The target is a transcriptional regulator from Pseudomonadota.

Target sequence: MQIKPIRTVADNEAALKRIEQLFDAEPNTLEGDELEVLLTLVSAFEDAHFPIEAPDPIAAIQFRMEQ

Starting nanobody (VHH) binder, numbered sequentially along the chain: QVQLVESGGGLVQAGGSLRLSCAASGRSISDSITGWFRQAPGKEREFVAVVDWAVDRTDYAHSVKGRFTISRDNAKNTVYLQMNSLKPEDTAVYYCAVFYELGRYGFKEYWGQGTQVTVSS

Predicted structure:
């Protein structure tokens, strides 16, 4: 597991792509540990850089289904 | 790997009731967004009911409001759709779906195989 800081929106987007690849990883494995670290880093970055309230996830899902 | 298995579908007369179940494995649904969708022959898949369990917010399609209720049993990692006052137009394959947020703007989504509901007049 390599730990990389998230400093930019581009770093955060890369972290999100990696999270998606790891999402089914088993707990207490190297991949599972990496997933937990990345989720923490993304949460911290997004809270600091997007201070407005997160969008309504139900509305977002409904919008995606209409596409 | 998250897997969803729907059950409880079948044939029922108009005015009757059915309860659909969706058993999830691989990951807890406690903080997920879970929903039921349906697809009738020759139509596109449509939203039926969805809930954000983290904040207990629910939405229903207009056509099912007052007749359908979504609920869960966390101990069984299972979500339910109680369907009352069924009509022939409710005939469709019903799909369970679970969505996990990936940051503020994305989702990891999982779908079941579907269960057939047929409502005869």
């Amino acid at each position: 597991m390599q730990i990389k800081p998230i400093r930019t929106v581009a770093d955060n987007e890369a972290a999100l792509k990696r999270i998606e690849q790891l999402f089914d990883a088993e707990p207490n494995t190297l991949e599972g540990d990496e997933l937990e670290v990345l989720l923490t880093l993304v949460s911290a970055f997004e809270d600091a850089h997007f201070p407005i309230e997160a969008p309504d996830p139900i509305a977002a899902i409904q919008f995606r289904m209409e596409q | 790997q998250v897997q969803l298995v729907e059950s409880g579908g079948g044939l029922v007369q108009a005015g009757g009731s059915l309860r659909l179940s969706c058993a999830a494995s691989g990951r807890s649904i406690s903080d997920s967004i879970t929903g039921w969708f349906r697809q009738a022959p020759g139509k596109e898949r449509e939203f039926v009911a969805v809930v954000d369990w983290a904040v207990d917010r629910t939405d229903y399609a207009h056509s099912v409001k007052g007749r359908f209720t979504i609920s869960r049993d966390n101990a069984k990692n299972t979500v339910y759709l109680q369907m009352n006052s069924l009509k022939p137009e409710d005939t469709a394959v019903y799909y369970c779906a679970v969505f996990y947020e990936l940051g503020r703007y994305g989702f990891k989504e999982y779908w079941g195989q579907g269960t057939q509901v047929t409502v005869s007049s």

All structures and effects on binding here are computed, not measured, and reflect how a structure prediction model judges the interface.

## Trial 1

The binder's CDR3 takes arginine in place of Glu101, lysine in place of Arg104 and phenylalanine in place of Tyr105. On the target, Glu101 touches Pro57, and Tyr105 lies against Phe50 and Pro55. Arg104 forms a salt bridge with target Asp47 and also contacts Glu46, Phe50, Ile52 and Ala54.

Predicted binding is stronger, and this design becomes the current lead. Lys104 keeps the salt bridge and the hydrogen bonds to the target backbone at Phe50 and Ile52, and the other two positions keep their partners. Such similar contacts do not explain the gain.

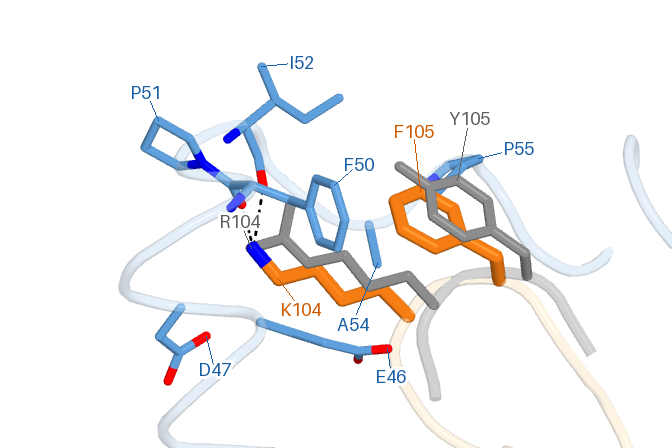
Lysine in place of Arg104 and phenylalanine in place of Tyr105, with old side chains gray, new ones orange and target residues, including Asp47, Phe50 and Pro55, blue. In every panel, a dashed line is a polar contact in that particular model; the text goes by what most predictions agree on, which may be fewer bonds.

## Trial 2

CDR2 receives methionine in place of Val50, which touches target Ile58.

The swap is expected to enhance affinity and is carried forward. Met50 keeps that contact and extends to Ile61 and Gln62 on the same target helix. Its longer, flexible side chain probably fills space that valine cannot reach.

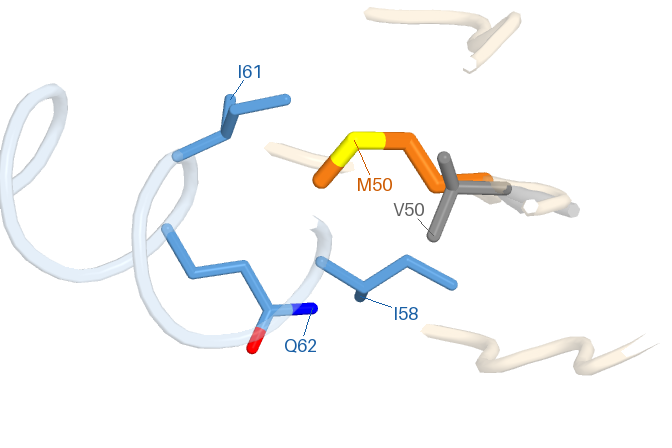
Methionine in place of Val50, beside target Ile58, Ile61 and Gln62.

## Trial 3

This trial puts asparagine in place of Asp52 in CDR2 and proline in place of Phe107 in CDR3. Asp52 rests on target Pro57 and Ile58, and Phe107 on target Pro57, Ala60, Ile61 and Arg64.

Predicted binding is far weaker, and the binder cannot be placed reliably, so there are no new contacts to read. Proline removes an aromatic ring and may distort the loop, though either swap could be responsible.

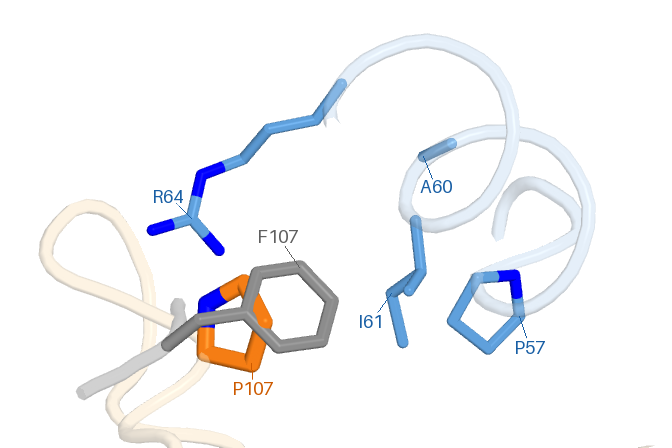
Proline in place of Phe107, with target Pro57, Ala60, Ile61 and Arg64.

## Trial 4

The swaps are valine in place of Met50, arginine in place of Lys104 and serine in place of Gly106. Met50 spans target Ile58, Ile61 and Gln62, Lys104 pairs with target Asp47, and Gly106 in CDR3 has no lasting contact.

Together they are predicted to weaken binding. Val50 reaches only target Ile58, Arg104 keeps the salt bridge, and Ser106 grazes target Leu16. Undoing the methionine swap is a likely contributor.

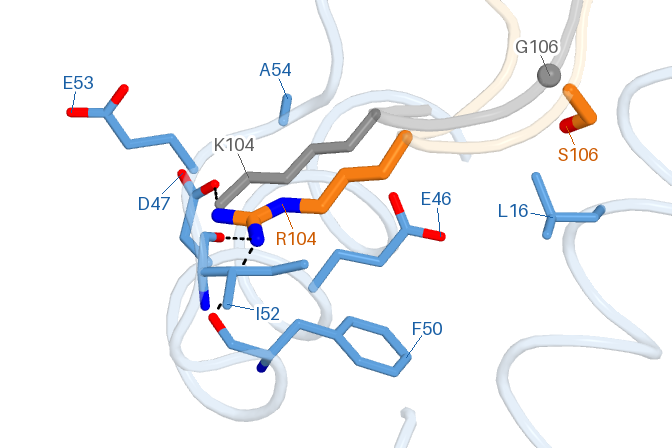
Arginine in place of Lys104 and serine in place of Gly106, with target residues including Leu16, Asp47 and Phe50.

## Trial 5

CDR1 takes leucine in place of Arg27 and leucine in place of Ile33, while CDR3 takes asparagine in place of Phe105. Arg27 hydrogen-bonds to the backbone of target Phe23, Ile33 touches target Pro57 and Ile61, and Phe105 meets target Phe50 and Pro55.

Predicted binding is sharply reduced, and the model finds no trustworthy arrangement of the complex. Disturbing three separate patches may be too much, but the effects cannot be separated.

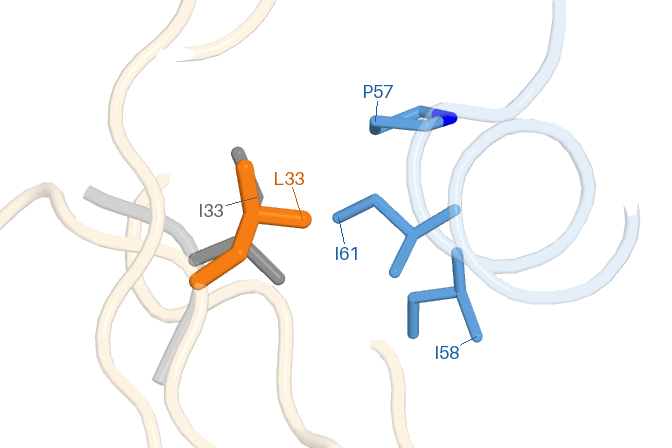
Leucine in place of Ile33, with target Pro57, Ile58 and Ile61.

## Trial 6

Here the binder has proline in place of Asp52 and leucine in place of Lys104. Asp52 sits against target Pro57 and Ile58, while Lys104 bonds to target Asp47 and the backbone of Phe50 and Ile52.

The pair is expected to reduce affinity greatly. Leu104 still lies against the target but loses the salt bridge and both of those hydrogen bonds, and Pro52 keeps only target Ile58. A hydrocarbon probably suits the oxygen-rich site around binder position 104 poorly, and proline may also strain CDR2.

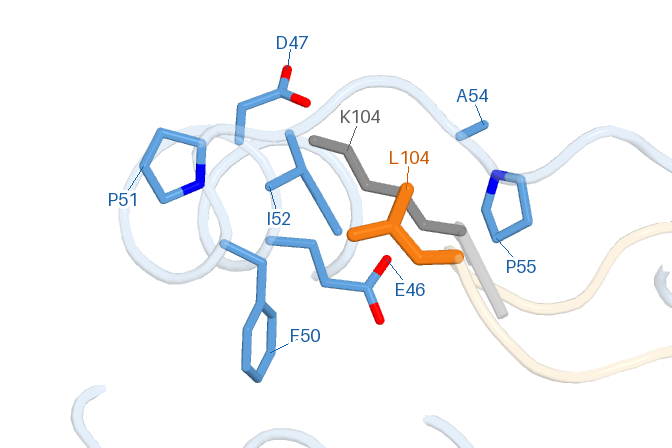
Leucine in place of Lys104, near target Glu46, Asp47, Phe50 and Ile52.

## Trial 7

CDR3 receives isoleucine in place of Leu102 and alanine in place of Gly106. Leu102 touches target Glu20 and Phe23, while Gly106 has no stable partner.

Predicted binding is much stronger, making this the current lead. Ile102 adds target Leu16 and Ile19 to the earlier contacts, and Ala106 also meets Leu16. Binder Lys108 gains a hydrogen bond to the backbone of target Glu20. The two swaps probably cover this helix's hydrophobic face more fully, and alanine may steady the loop, but neither can be credited alone.

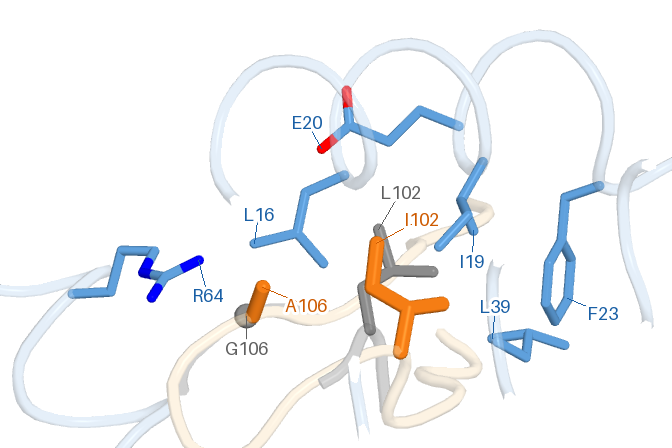
Isoleucine in place of Leu102 and alanine in place of Gly106, near target Leu16, Ile19, Glu20 and Phe23.

## Trial 8

The only swap is tryptophan in place of Phe107, whose ring lies on target Pro57, Ala60 and Ile61.

It is predicted to diminish binding. Trp107 loses target Ala60, and binder Lys108 loses its hydrogen bond to target Glu20. The larger ring probably seats less well against the helix and shifts neighboring contacts.

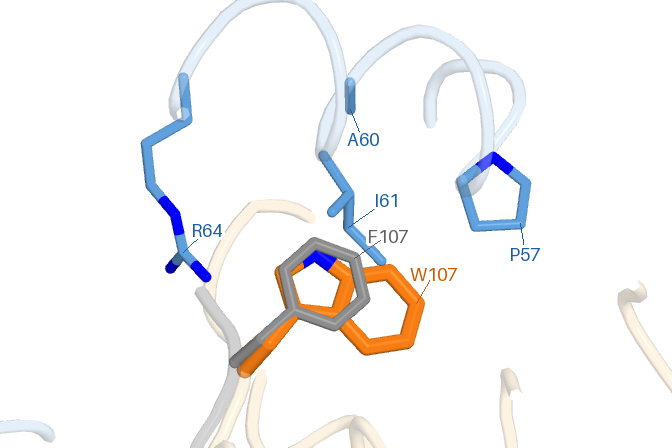
Tryptophan in place of Phe107, with target Pro57, Ala60, Ile61 and Arg64.

## Trial 9

This trial combines leucine in place of Ile29, valine in place of Met50 and tryptophan in place of Phe107. Ile29 in CDR1 makes no consistent contact, while the other two both touch the target helix around Ile61.

Predicted binding is reduced. Leu29 stays off the interface, Val50 gives up target Ile61 and Gln62, and Trp107 again misses target Ala60. Poorer coverage of that helix is the likely cause.

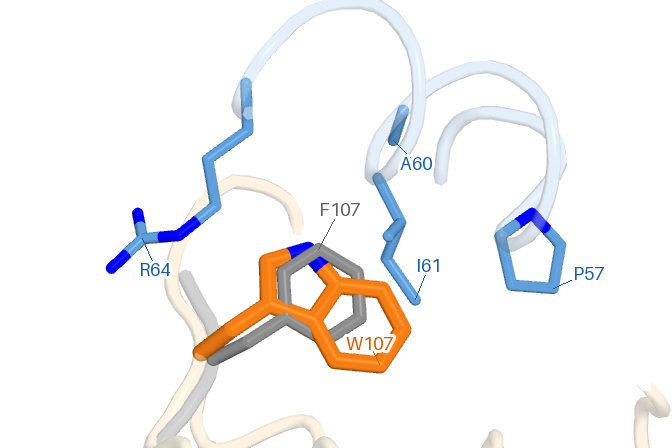
Tryptophan in place of Phe107, beside target Pro57, Ala60, Ile61 and Arg64.

## Trial 10

The binder takes leucine in place of Ile29 and valine in place of Met50. Of the old residues, only Met50 engages the target, at Ile58, Ile61 and Gln62.

These swaps are expected to reduce affinity. Leu29 finds no partner, and Val50 retains just target Ile58. Binder Phe107 is intact this time, which points toward the shorter side chain at position 50, although an indirect effect of Leu29 remains possible.

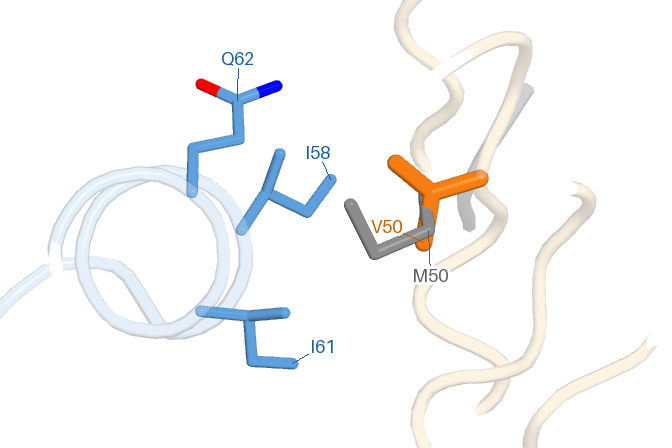
Valine in place of Met50, with target Ile58, Ile61 and Gln62.

## Trial 11

At the end of CDR3 comes threonine in place of Tyr110, which lies against target Phe23 and Asp24 and hydrogen-bonds to the latter.

Predicted binding is weaker. Thr110 makes no lasting contact, probably because it is too short, and binder Val2 and Lys108 lose their hydrogen bonds to the target. A new salt bridge from binder Arg27 to target Asp24 apparently does not compensate.

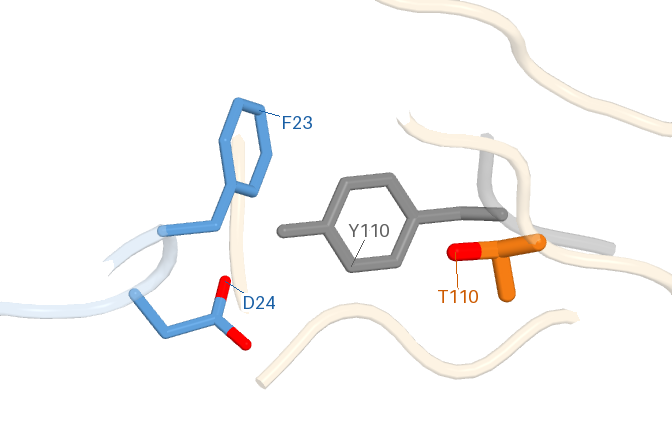
Threonine in place of Tyr110, with target Phe23 and Asp24.

## Trial 12

The swaps are threonine in place of Val55, a CDR2 residue off the interface, and tryptophan in place of Phe107, which covers target Pro57, Ala60 and Ile61.

The combination is predicted to weaken binding. Thr55 gains no contact, and Trp107 once more loses target Ala60. Given trial 8, the bulkier ring is the probable cause.

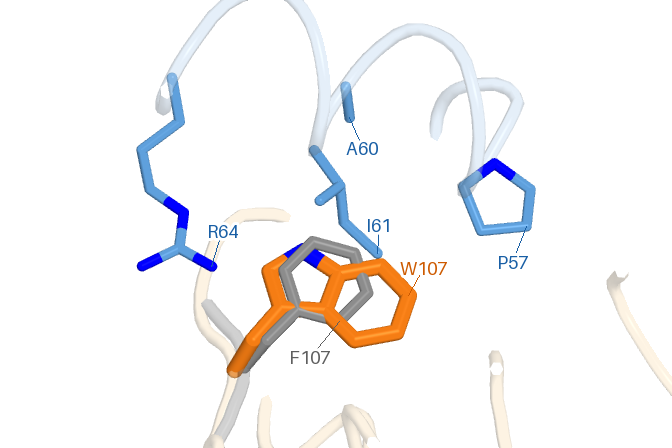
Tryptophan in place of Phe107, near target Pro57, Ala60, Ile61 and Arg64.

## Trial 13

CDR3 takes leucine in place of Phe105, arginine in place of Glu109 and asparagine in place of Tyr110. In the current lead, Phe105 contacts target Phe50, Ile52 and Pro55, and its backbone bonds to target Arg64. Glu109 has no regular partner, and Tyr110 holds target Phe23 and Asp24.

Predicted binding is far weaker. Leu105 keeps only target Pro55, Arg109 just brushes target Glu20, and Asn110 loses contact. Removing two aromatic rings probably accounts for much of the drop, though the charge reversal may contribute.

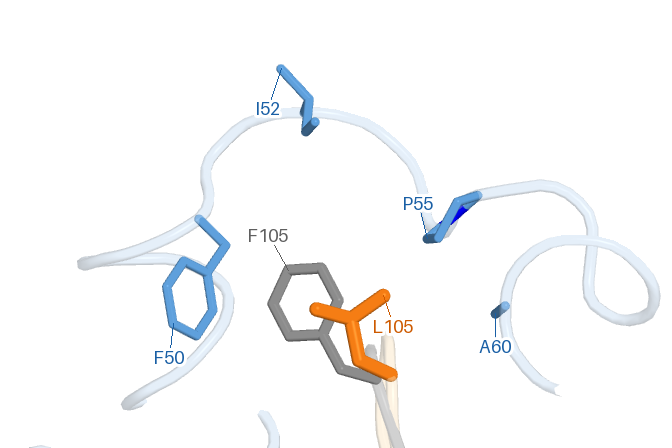
Leucine in place of Phe105, with target Phe50, Ile52, Pro55 and Ala60.

## Trial 14

This trial puts arginine in place of Asp52, leucine in place of Arg57 and tryptophan in place of Ala106. Asp52 touches target Pro57 and Ile58, Arg57 in CDR2 forms a salt bridge with target Asp56, and Ala106 meets target Leu16.

The set is predicted to diminish binding greatly. Arg52 keeps only target Pro57, and Leu57 cannot form the salt bridge. Trp106 spreads across target Leu16, Lys17 and Glu20, while some binder contacts with target Asp24 disappear. The lost charge pair and crowding by larger side chains are both plausible causes.

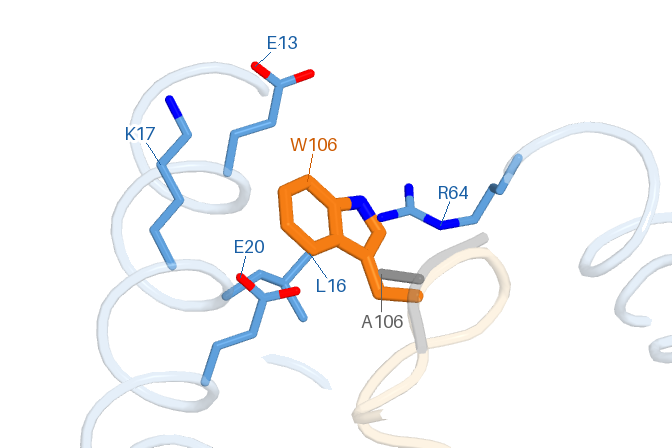
Tryptophan in place of Ala106, near target Leu16, Lys17 and Glu20.

## Trial 15

The single swap is threonine in place of Val55, which has no persistent contact with the target.

Predicted binding is essentially unchanged, and the current lead keeps valine. Thr55 is similar in size and also stays off the interface, which supports attributing the loss in trial 12 to tryptophan.

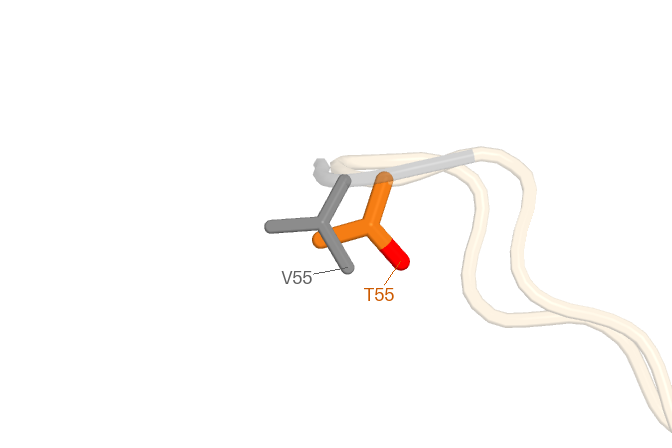
Threonine in place of Val55, with no target residue close enough to be drawn.

## Trial 16

The binder receives leucine in place of Trp53 and tryptophan in place of Phe107. Trp53 in CDR2 has no stable target partner, whereas Phe107 rests on target Pro57, Ala60 and Ile61.

Predicted binding is reduced. Leu53 adds no contact, and Trp107 again lacks target Ala60. The result resembles that of tryptophan alone, so it says little about position 53.

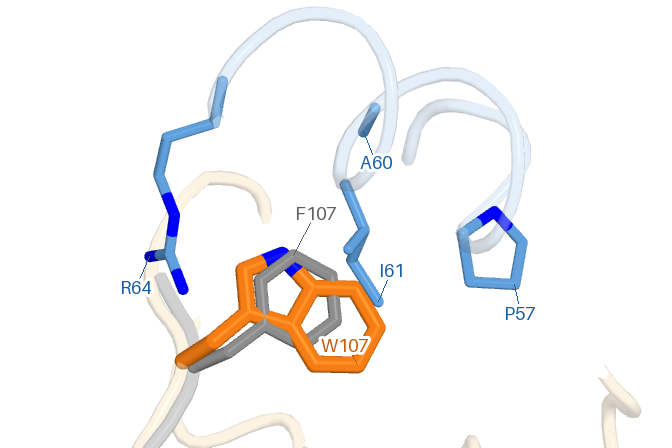
Tryptophan in place of Phe107, alongside target Pro57, Ala60, Ile61 and Arg64.

## Trial 17

CDR2 takes valine in place of Met50, which contacts target Ile58, Ile61 and Gln62.

The swap is expected to reduce affinity. Val50 touches only target Ile58, and binder Asp52 slips off target Pro57. This mirrors trial 2 and suggests that methionine's reach still matters after the later CDR3 changes.

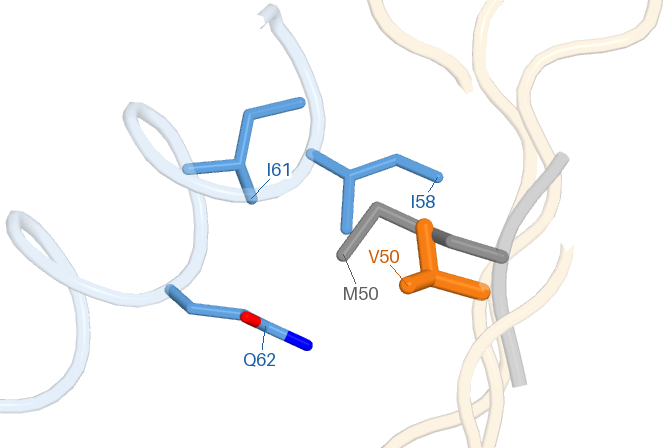
Valine in place of Met50, beside target Ile58, Ile61 and Gln62.

## The final design

The best design is the one from trial 7, with far stronger predicted binding than the start. It carries Arg101, Lys104 and Phe105 from trial 1, Met50 from trial 2, and Ile102 and Ala106 from trial 7.

Final sequence: QVQLVESGGGLVQAGGSLRLSCAASGRSISDSITGWFRQAPGKEREFVAMVDWAVDRTDYAHSVKGRFTISRDNAKNTVYLQMNSLKPEDTAVYYCAVFYRIGKFAFKEYWGQGTQVTVSS

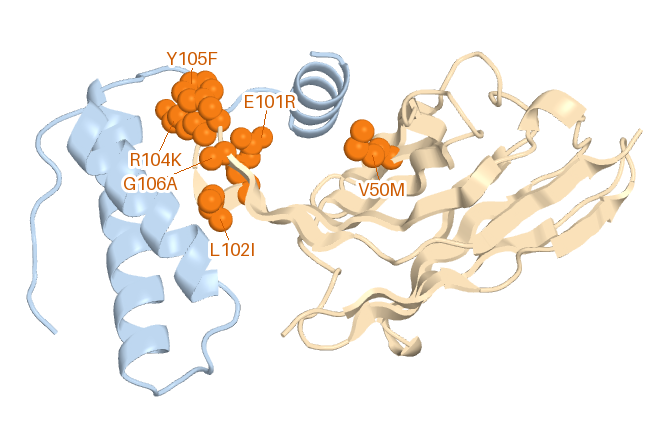
The whole final complex, with the target pale blue, the binder pale orange and side chains that differ from the start as orange spheres.

## What this target wants from a binder

The predictions favor close hydrophobic packing on two target helices. Against the one bearing Pro57, Ile58, Ala60 and Ile61, they prefer a long, flexible methionine at binder position 50 and phenylalanine at 107. Against the one bearing Leu16, Ile19 and Phe23, they favor binder Ile102 together with a small Ala106, plus Tyr110 to reach target Phe23 and Asp24.

Elsewhere, the favored design pairs binder Lys104 with target Asp47 and binder Arg57 with target Asp56, and lays the ring of Phe105 on target Phe50, Ile52 and Pro55. The case for keeping these positive charges, this ring and binder Asp52 rests on combined swaps, so it is less certain.

The clearest things to avoid are shortening binder position 50 to valine, enlarging 107 to tryptophan and trading the ring at 110 for threonine, since each alone is predicted to weaken binding.